# Mutating an antibody Fv against flavin reductase

The target was flavin reductase: MKIGIIGASKGVGYSLLTLALEENHQVSALLRNPSKITIENHNLNIIKGNIRDPEAVQSIVKNQDAICICIGIPPTQKPVDVFSIGAKNVLQAMASESSHQKLISVSGIGAGETKGHGGFLYDRILNPLLLKTIYQDKDRQEEIIKKSNVDWLIVRPGFLTDGQRTQKYQVIEDLTGIKAGNISRSDVADFILKQLTNPTHFGKTPLITY

The starting Fv, numbered sequentially along each chain: VH: QVQLQQPGTDLVKPGASVKLSCKASGYTSPIYILHWVKQRPGQGLEWIGNIIPFLDVINQNEKFKNKATLTVDKSSSTAYMHLSSLTSEDSAVYYCAIRTDDGKYWGQGTTLTVSS VL: DIVMTQSQKFMSTSVGDRVSVTCKASQNIDDLLAWYQQKPGQSPKALIYSASTRVSGVPDRFTGSGSGTDFTLTISDVQSEDLTEYFCEQFSELPTTFGGGTKLEIK

Predicted starting complex, target first:
């Protein structure tokens, strides 16, 4: 399977890159700084660029079976538009492809229906004070993707940790009475790759958590 | 049960530096804030700063920006506060405290005495 | 910085009484206020968070009320172990700030 990964230098994107290569997929990675990935693998193609650059995004999208958006930024109170601009760029590039492509985007707790499901400290304090503009833009990103004609999945992981891949996480669509737990970046990558090979949650926005 | 373990006392000379520790246990969520608070004898509480490990954020009271340096070792769940250029004004009890979803828990405090 | 004022430094009371400790914020902090108890030689102990939510294990005789700028900690049926010092703290903005404290003393 040919997989394009945006945001692959760290976090979920890096975990996905390593897991996909271990399972013998062909991986293209869009990185602002290619030196952050030292993996040598004949199935790995590194493209230097930024999700804001339409030409770089066209390069990562071309001839892929699936595109995975795994970008993140540090906390900021400044206006944020990288998530929404990135989604527009990816969808424009996908519209230029003649073959059917899958889109998976990684969101987070605080986007869409997950608002209010992170617990008191996160919902009342940390998100409003440190992450508000990020999650305003993630809401825009999700709406852009949902309104598109592509075959999409929006993954909303619980609080990310650097734990092992356990494959023992819940996939939750109805958040009634649910408080998000944590989840390892490796298990988020596990869910993404399983959805690419056995798609059961496309067109949906599941919370994945322990 | 959430527990914060701090050394009980430390005696240092003026002009020296000290590194205070705070080891957290009994809490498994990545969502917490670890605070440092100063209390001089007979006086109120002063917030020094905090660490929000899951966001890699450190906030500091402007009053202490040239006095205190905050770090955390996530693997050992241990926070550190480095205090530099010590004077008698730095003699105090220094608490760490952890804010979680269900409240705030305090360490027993480290009594720092700066004396020649 | 938000100034937290506890206007009464000392309050006299008796075992069995009802007493109210007040705390006033210099600006609106919604309900983002906590109450602490501190016994001599001990660290602070959290009693109330979010202005009115009792911490697990804290006796029912401790109740918190208020929002905005005016907050009250009420102790009904005062016990001898309650005759100690109480602080408020706002966590609406950084730096977080504490009230100067109120000591409850035997009448």
């Amino acid at each position: 399977m040919k997989i394009g990964i945006i945001g692959a230098s760290k976090g979920v994107g890096y975990s996905l890159l390593t897991l996909a290569l271990e399972e013998n997929h062909q991986v293209s990675a869009l990185l602002r700084n290619p030196s952050k990935i030292t993996i040598e693998n004949h199935n790995l193609n590194i493209i230097k660029g930024n999700i804001r650059d339409p030409e770089a995004v066209q390069s990562i999208v071309k001839n892929q079976d699936a595109i995975c958006i795994c970008i993140g930024i540090p906390p900021t109170q400044k206006p944020v538009d990288v998530f929404s601009i990135g989604a527009k760029n990816v969808l424009q590039a996908m519209a230029s492809e003649s073959s059917h492509q899958k889109l998976i985007s990684v969101s987070g707790i605080g986007a869409g229906e997950t608002k209010g499901h992170g617990g008191f400290l996160y919902d009342r304090i940390l998100n409003p004070l440190l992450l508000k503009t990020i999650y305003q833009d993630k809401d825009r990103q999700e709406e852009i993707i949902k309104k598109s004609n592509v075959d999409w999945l929006i993954v909303r992981p619980g609080f990310l940790t650097d734990g092992q891949r356990t494959q023992k996480y819940q996939v939750i669509e109805d958040l009634t009475g649910i408080k998000a737990g944590n989840i390892s970046r490796s298990d988020v990558a596990d869910f993404i790759l399983k959805q690419l090979t056995n798609p059961t949650h496309f067109g949906k926005t599941p919370l994945i958590t322990y | 049960q959430v527990q914060l373990q701090q050394p009980g006392t430390d005696l240092v000379k003026p002009g020296a530096s000290v590194k205070l520790s705070c080891k957290a246990s009994g809490y498994t969520s990545p969502i917490y804030i670890l605070h440092w608070v100063k209390q001089r004898p007979g006086q109120g509480l002063e917030w020094i700063g905090n660490i929000i490990p899951f966001l890699d954020v450190i906030n500091q009271n402007e009053k202490f920006k040239n006095k205190a340096t905050l770090t955390v070792d996530k693997s050992s769940s241990t926070a550190y506060m480095h205090l530099s250029s010590l004077t008698s004004e730095d003699s105090a009890v220094y608490y760490c405290a952890i804010r979680t979803d269900d409240g705030k828990y305090w360490g027993q405090g480290t009594t720092l005495t700066v004396s020649s | 910085d938000i100034v937290m004022t506890q206007s009464q430094k000392f309050m006299s009371t008796s075992v069995g009484d009802r007493v109210s400790v007040t705390c006033k914020a210099s600006q609106n902090i919604d309900d983002l206020l906590a109450w602490y108890q501190q016994k001599p030689g001990q660290s602070p102990k959290a009693l109330i968070y979010s202005a009115s939510t009792r911490v697990s294990g804290v006796p029912d005789r401790f109740t918190g009320s208020g929002s905005g700028t005016d907050f009250t900690l009420t102790i009904s049926d005062v016990q001898s172990e309650d005759l100690t010092e109480y602080f408020c703290e706002q966590f609406s903005e950084l730096p977080t700030t504490f009230g100067g404290g109120t000591k409850l003393e035997i009448k």

Every structure and outcome below reflects a computational model's view of the interface, and none was measured in a lab.

## Candidate 1: heavy-chain Y32→H and L55→F

Heavy-chain Y32→H with L55→F ranked better than the starting design and became the template. In CDR-H2, L55 had rested against target P75, L130 and L131. F55 kept those partners and added target Y122 and L126, while heavy-chain F54 lost its contact with Y122. Position 32, in CDR-H1, only grazed target L121 before and after. The larger ring probably filled this hydrophobic patch more fully, although neither mutation was tried alone.

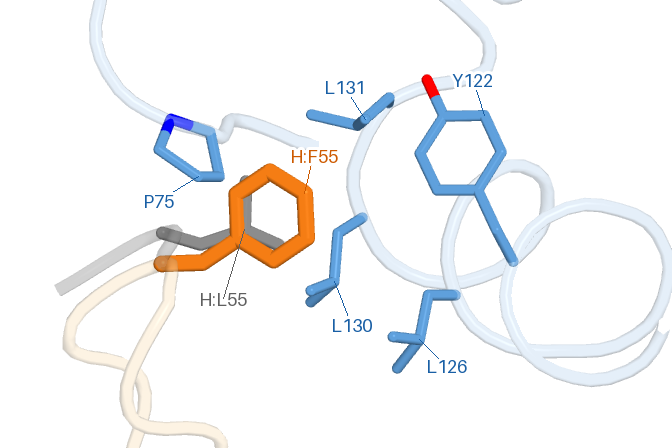
Heavy-chain L55→F, with the old side chain in gray, the new one in orange, and target P75, Y122, L126, L130 and L131 in blue. Only one of the repeated predictions is pictured each time, with dashes for its possible hydrogen bonds; the text follows the consensus of the predictions, so the two can differ.

## Candidate 2: heavy-chain P30→I and light-chain F91→V

Pairing heavy-chain P30→I with light-chain F91→V left predicted affinity about the same, so the template stayed. In CDR-H1, P30 had brushed target N182, whereas I30 leaned on target F159. In CDR-L3, V91 gave up the phenylalanine's contacts with target F120 and I125. Light-chain D31 also lost its salt bridge to target R124, and light-chain Y49 came off target F120. A heavy-chain gain may have offset the light-chain losses.

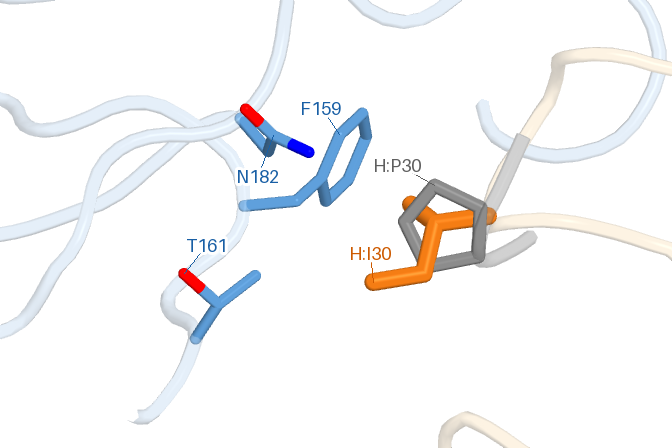
Heavy-chain P30→I beside target F159, T161 and N182.

## Candidate 3: light-chain D31→W

Predicted affinity decreased with light-chain D31→W. This CDR-L1 aspartate had formed a salt bridge with target R124, while tryptophan found no lasting partner. Light-chain F91 also lost contact with target F120. A neutral ring was apparently a poor substitute for a negative charge facing arginine.

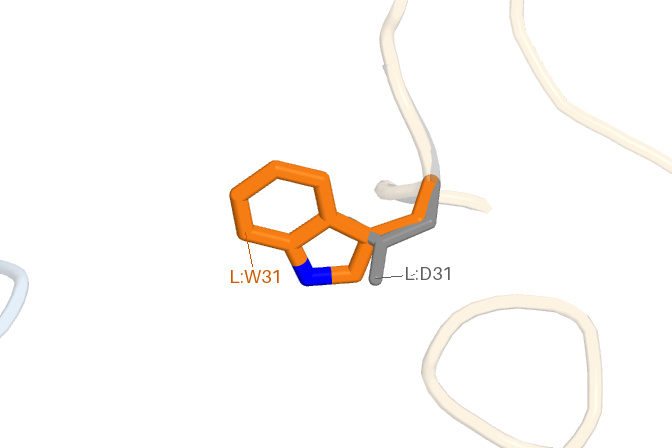
Light-chain D31→W, with the old binder laid onto the new pose and no target residue near enough to draw.

## Candidate 4: heavy-chain F55→M

On its own, heavy-chain F55→M ranked worse than the template. Methionine retained target P75, L130 and L131 but missed Y122 and L126, just as the original leucine had. This suggested that hydrophobicity was only part of the requirement, and that a broad, rigid ring covered the patch better than a flexible chain.

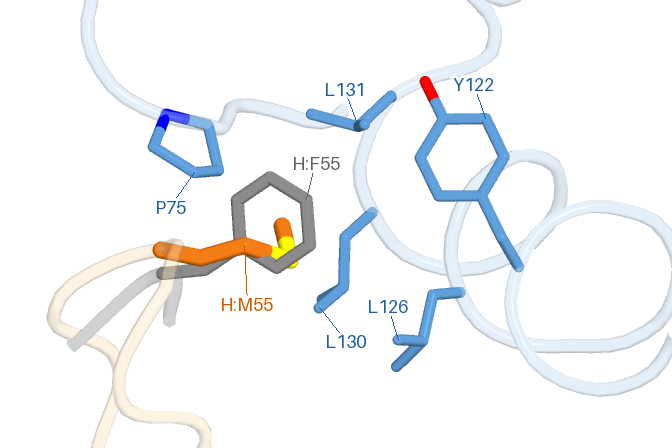
Heavy-chain F55→M among target P75, Y122, L126, L130 and L131.

## Candidate 5: heavy-chain F54→Y and T100→I

The ranking hardly moved with heavy-chain F54→Y and T100→I, and the pair was not kept. In CDR-H2, F54 had lain against target F159, while Y54 hydrogen-bonded to the backbone of target L160. Position 100, in CDR-H3, only skimmed target L121 either way, but neighbouring D101 lost its contact with target G119 and its hydrogen bond to the L121 backbone. These changes may have cancelled out.

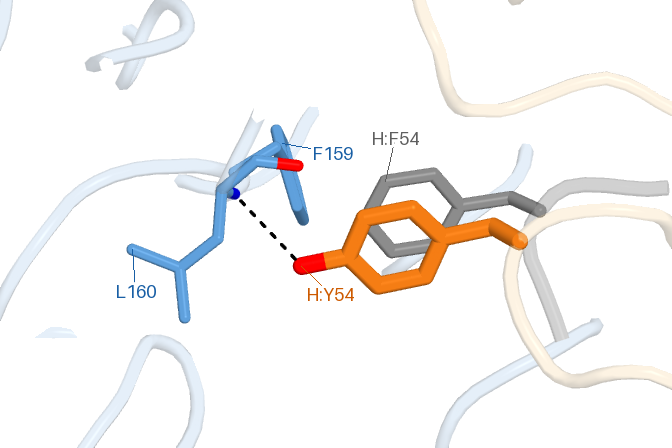
Heavy-chain F54→Y next to target F159 and L160.

## Candidate 6: heavy-chain F55→R and D101→L

Heavy-chain F55→R plus D101→L ranked far worse. The model could not place this Fv reliably, so only the old contacts offered clues. F55 had occupied a hydrophobic patch, where burying a charge would be costly. D101 had touched target G119, hydrogen-bonded to the backbone of F120 and L121, and formed a salt bridge with K179. A leucine side chain could supply none of those polar bonds. Either mutation, or both, could have been responsible.

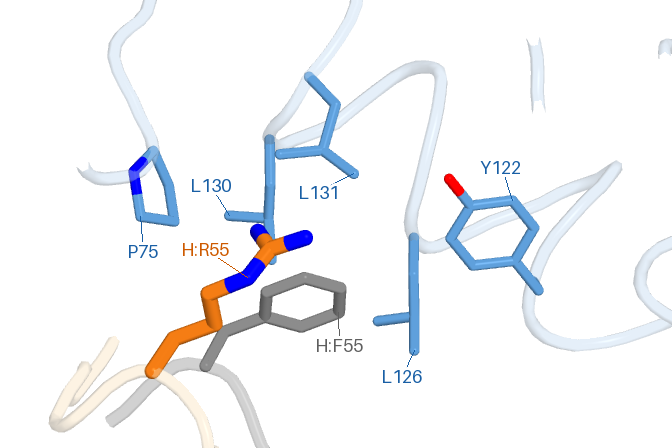
Heavy-chain F55→R laid onto the earlier design's pose, with target P75, Y122, L126, L130 and L131.

## Candidate 7: heavy-chain V57→I and light-chain D31→Q

Combining heavy-chain V57→I with light-chain D31→Q decreased predicted affinity. In CDR-H2, I57 kept target L130 but lost P75, and neutral Q31 made no stable contact in place of the salt bridge to target R124. Heavy-chain P30 and I31 gained target F159 and Y122, respectively. However, heavy-chain I33 lost target L126, and light-chain Y49 and F91 both lost target F120. The missing charge was a plausible cause, as in candidate 3, though it was not isolated here.

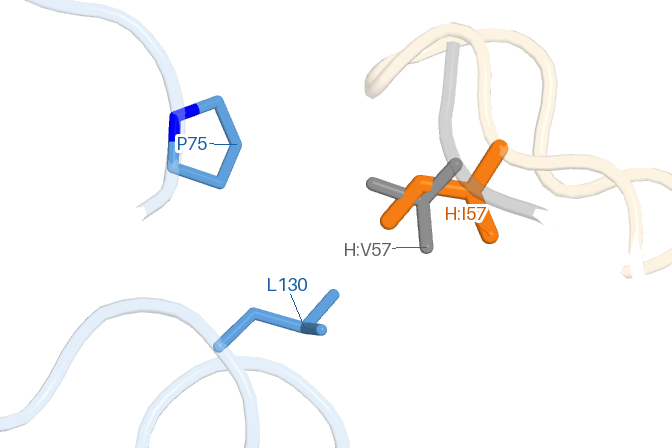
Heavy-chain V57→I near target P75 and L130.

## Candidate 8: heavy-chain P30→A and F54→Y

Predicted affinity increased with heavy-chain P30→A and F54→Y, and both entered the template. Where P30 had only grazed target N182, A30 made a backbone hydrogen bond to it, as did heavy-chain T28. Y54 kept the ring contact with target F159, settled against L160 and hydrogen-bonded to that residue's backbone. Heavy-chain I31 also gained target Y122.

Unlike proline, alanine has a backbone NH and leaves the loop freer, which may have helped CDR-H1 meet the target. Since F54→Y had brought no net gain alongside T100→I, the credit belonged to the pair.

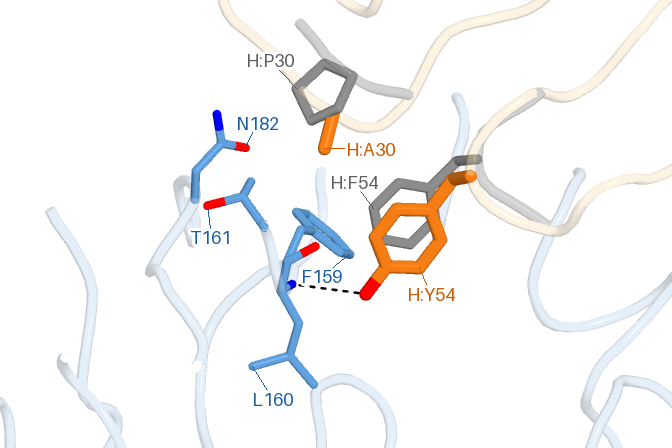
Heavy-chain F54→Y and P30→A with target F159, L160, T161 and N182.

## Candidate 9: heavy-chain Y54→R and light-chain S50→N

With heavy-chain Y54→R and light-chain S50→N, the design ranked far worse. R54 barely reached target L160, losing the tyrosine's hydrogen bond and its packing against F159 and L160. In CDR-L2, S50 had lightly touched target F120 and R124, while N50 sat more firmly against F120. Losing the tyrosine therefore looked like the likelier cause.

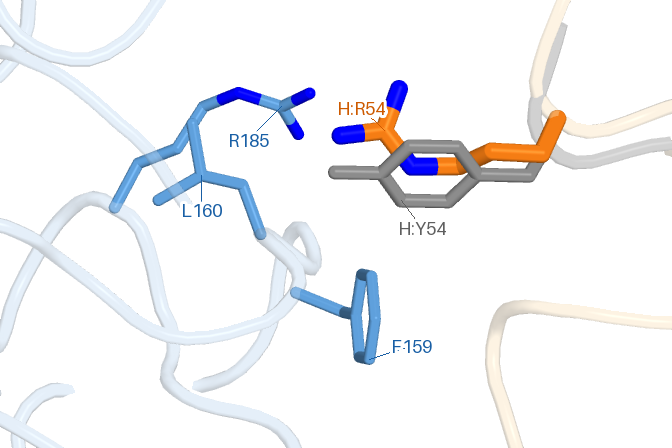
Heavy-chain Y54→R alongside target F159, L160 and R185.

## Candidate 10: heavy-chain I31→V and light-chain E93→Q

Heavy-chain I31→V with light-chain E93→Q ranked about level with the template and was not adopted. The shorter V31 held on to target F159 but lost L121 and Y122. Position 93, in CDR-L3, had no consistent target contact in either form. The isoleucine's extra reach seemed to matter little.

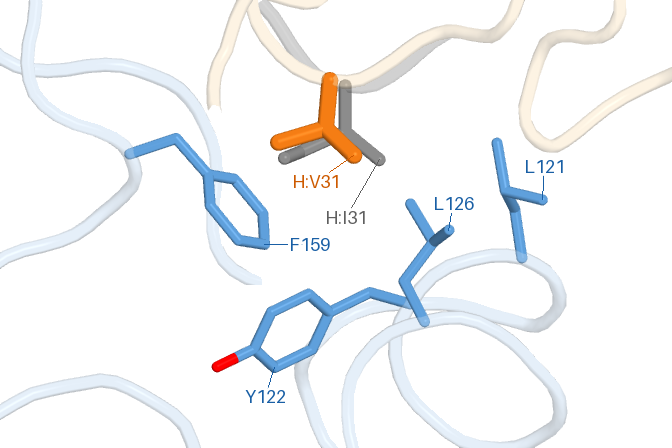
Heavy-chain I31→V amid target L121, Y122, L126 and F159.

## Candidate 11: heavy-chain A30→G and Y54→I

The candidate carrying heavy-chain A30→G and Y54→I ranked worse. G30 preserved the backbone hydrogen bond to target N182. I54 still met target F159, but lost both the packing and the hydrogen bond at L160. Nearby, heavy-chain F55 traded target L130 for Y122, while heavy-chain I31 and V57 picked up target L126 and P75, respectively. The loss at L160 probably contributed, though glycine's flexibility could also have carried a cost.

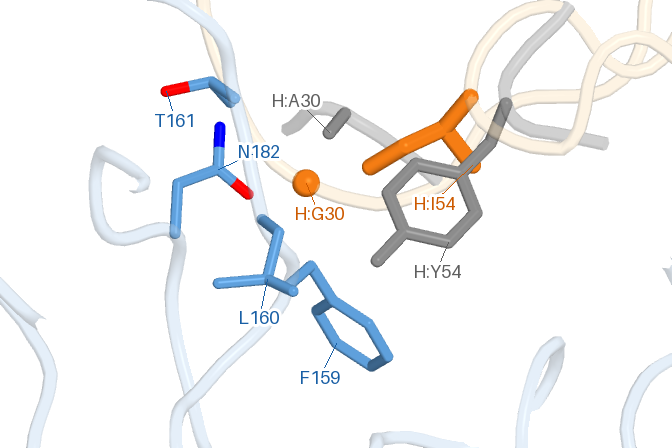
Heavy-chain Y54→I and A30→G with target F159, L160, T161 and N182.

## Candidate 12: heavy-chain Y54→A and F55→P

Predicted affinity decreased sharply with heavy-chain Y54→A and F55→P. No trustworthy binding arrangement emerged. In the template, Y54 had covered target F159 and L160, and F55 had covered target P75, L126, L130 and L131. Removing both rings presumably stripped away much of CDR-H2's contact surface, and proline may also have distorted the loop.

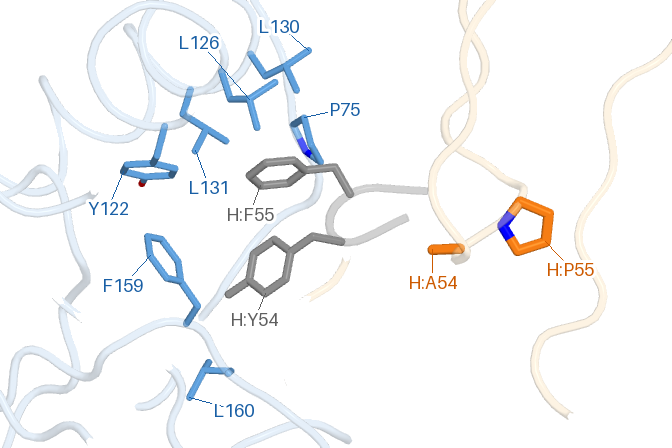
Heavy-chain F55→P and Y54→A laid onto the earlier design's pose, with target P75, Y122, L126, L130, L131, F159 and L160.

## Candidate 13: light-chain P95→Q

Light-chain P95→Q ranked better and was carried into the template. Neither proline nor glutamine made a persistent target contact at this CDR-L3 position, but adjacent L94 now nestled against target L129 and L130. The benefit was probably indirect: replacing proline may have let the loop present its leucine to those on the target helix.

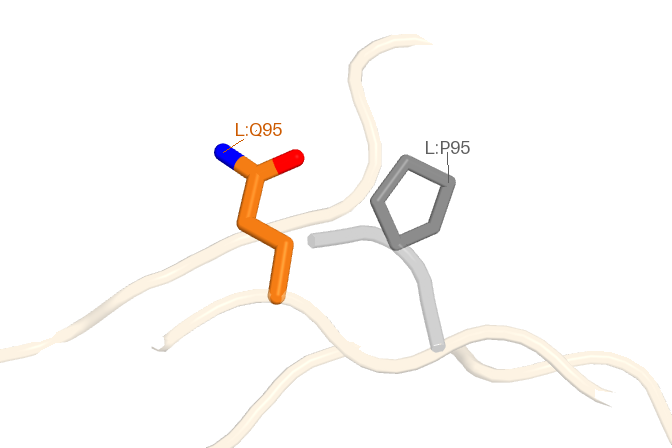
Light-chain P95→Q, with no target residue close enough to show.

## Candidate 14: heavy-chain I52→R and light-chain D31→N

Together, heavy-chain I52→R and light-chain D31→N ranked far worse. The complex was too uncertain to read new contacts from. Previously, I52 in CDR-H2 had pressed against target L126, a nonpolar partner ill suited to arginine, and D31 had paired with target R124 through a charge that asparagine lacks. Both mismatches could have contributed.

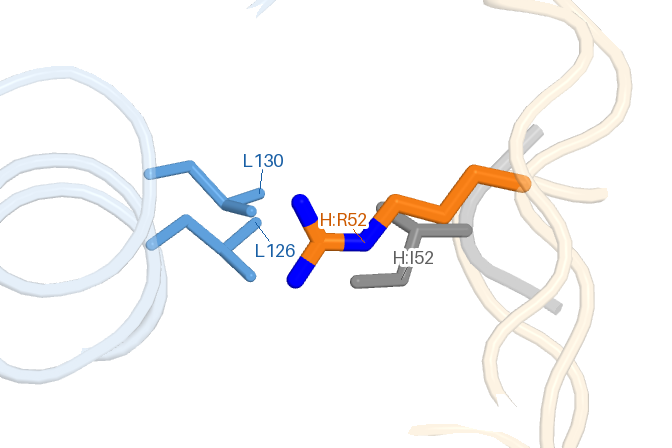
Heavy-chain I52→R laid onto the earlier design's pose, with target L126 and L130.

## Candidate 15: heavy-chain D101→L and light-chain F91→Y

Heavy-chain D101→L with light-chain F91→Y decreased predicted affinity. Y91 kept the contacts with target F120 and I125. L101, however, only brushed target G118, F120, L121 and Y122, giving up the aspartate's G119 contact, backbone hydrogen bonds and K179 salt bridge. That pointed to the aspartate as the important loss, without proving it.

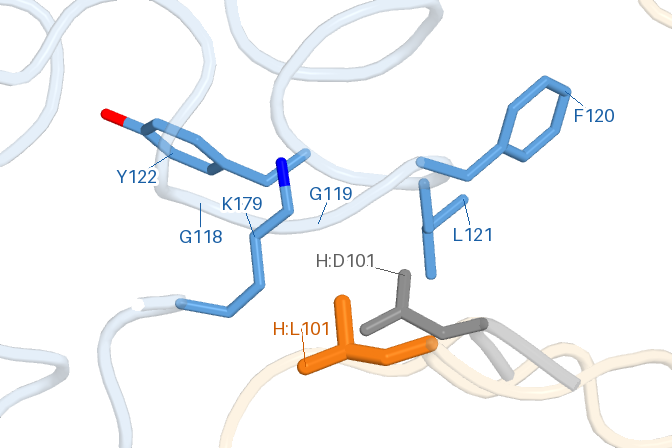
Heavy-chain D101→L near target G118, G119, F120, L121, Y122 and K179.

## The final design

Candidate 13 was the best overall and ranked far better than the start, with a confidently predicted interface. It carried heavy-chain P30→A, Y32→H, F54→Y and L55→F, plus light-chain P95→Q.

Its sequence was: VH: QVQLQQPGTDLVKPGASVKLSCKASGYTSAIHILHWVKQRPGQGLEWIGNIIPYFDVINQNEKFKNKATLTVDKSSSTAYMHLSSLTSEDSAVYYCAIRTDDGKYWGQGTTLTVSS VL: DIVMTQSQKFMSTSVGDRVSVTCKASQNIDDLLAWYQQKPGQSPKALIYSASTRVSGVPDRFTGSGSGTDFTLTISDVQSEDLTEYFCEQFSELQTTFGGGTKLEIK

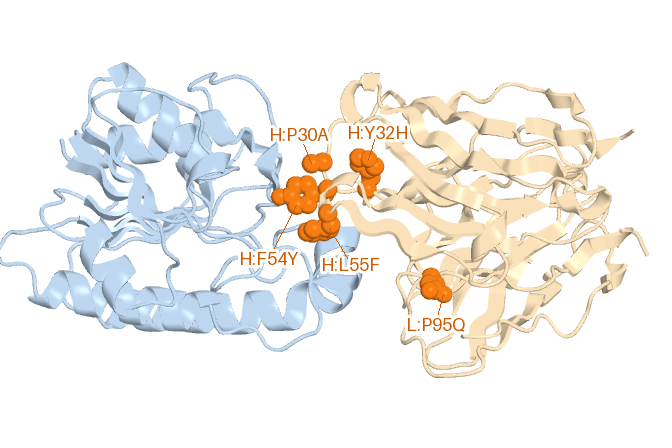
The whole final complex, with the target in pale blue, the binder in pale orange and the side chains that differ from the start as orange spheres.

## What this target wanted from a binder

The predictions favored a hydrophobic CDR-H2 with two aromatic rings: heavy-chain F55 on target P75, L126, L130 and L131, and heavy-chain Y54 on target F159 and L160, with a hydroxyl for the L160 backbone. Heavy-chain I31, I33 and I52 and light-chain L32, F91 and L94 added nonpolar cover along the target's helical surface.

Two acidic side chains appeared to anchor that packing: heavy-chain D101 at target K179 and the F120 and L121 backbone, and light-chain D31 at target R124. The best design also had alanine at heavy-chain 30 and glutamine at light-chain 95, where replacing proline seemed to help the loops engage.

The changes to avoid, several of them tested only in pairs, were arginine at heavy-chain 52, 54 or 55, loss of either CDR-H2 ring, and neutralizing either aspartate. Every candidate carrying one of these had lower predicted affinity than its template.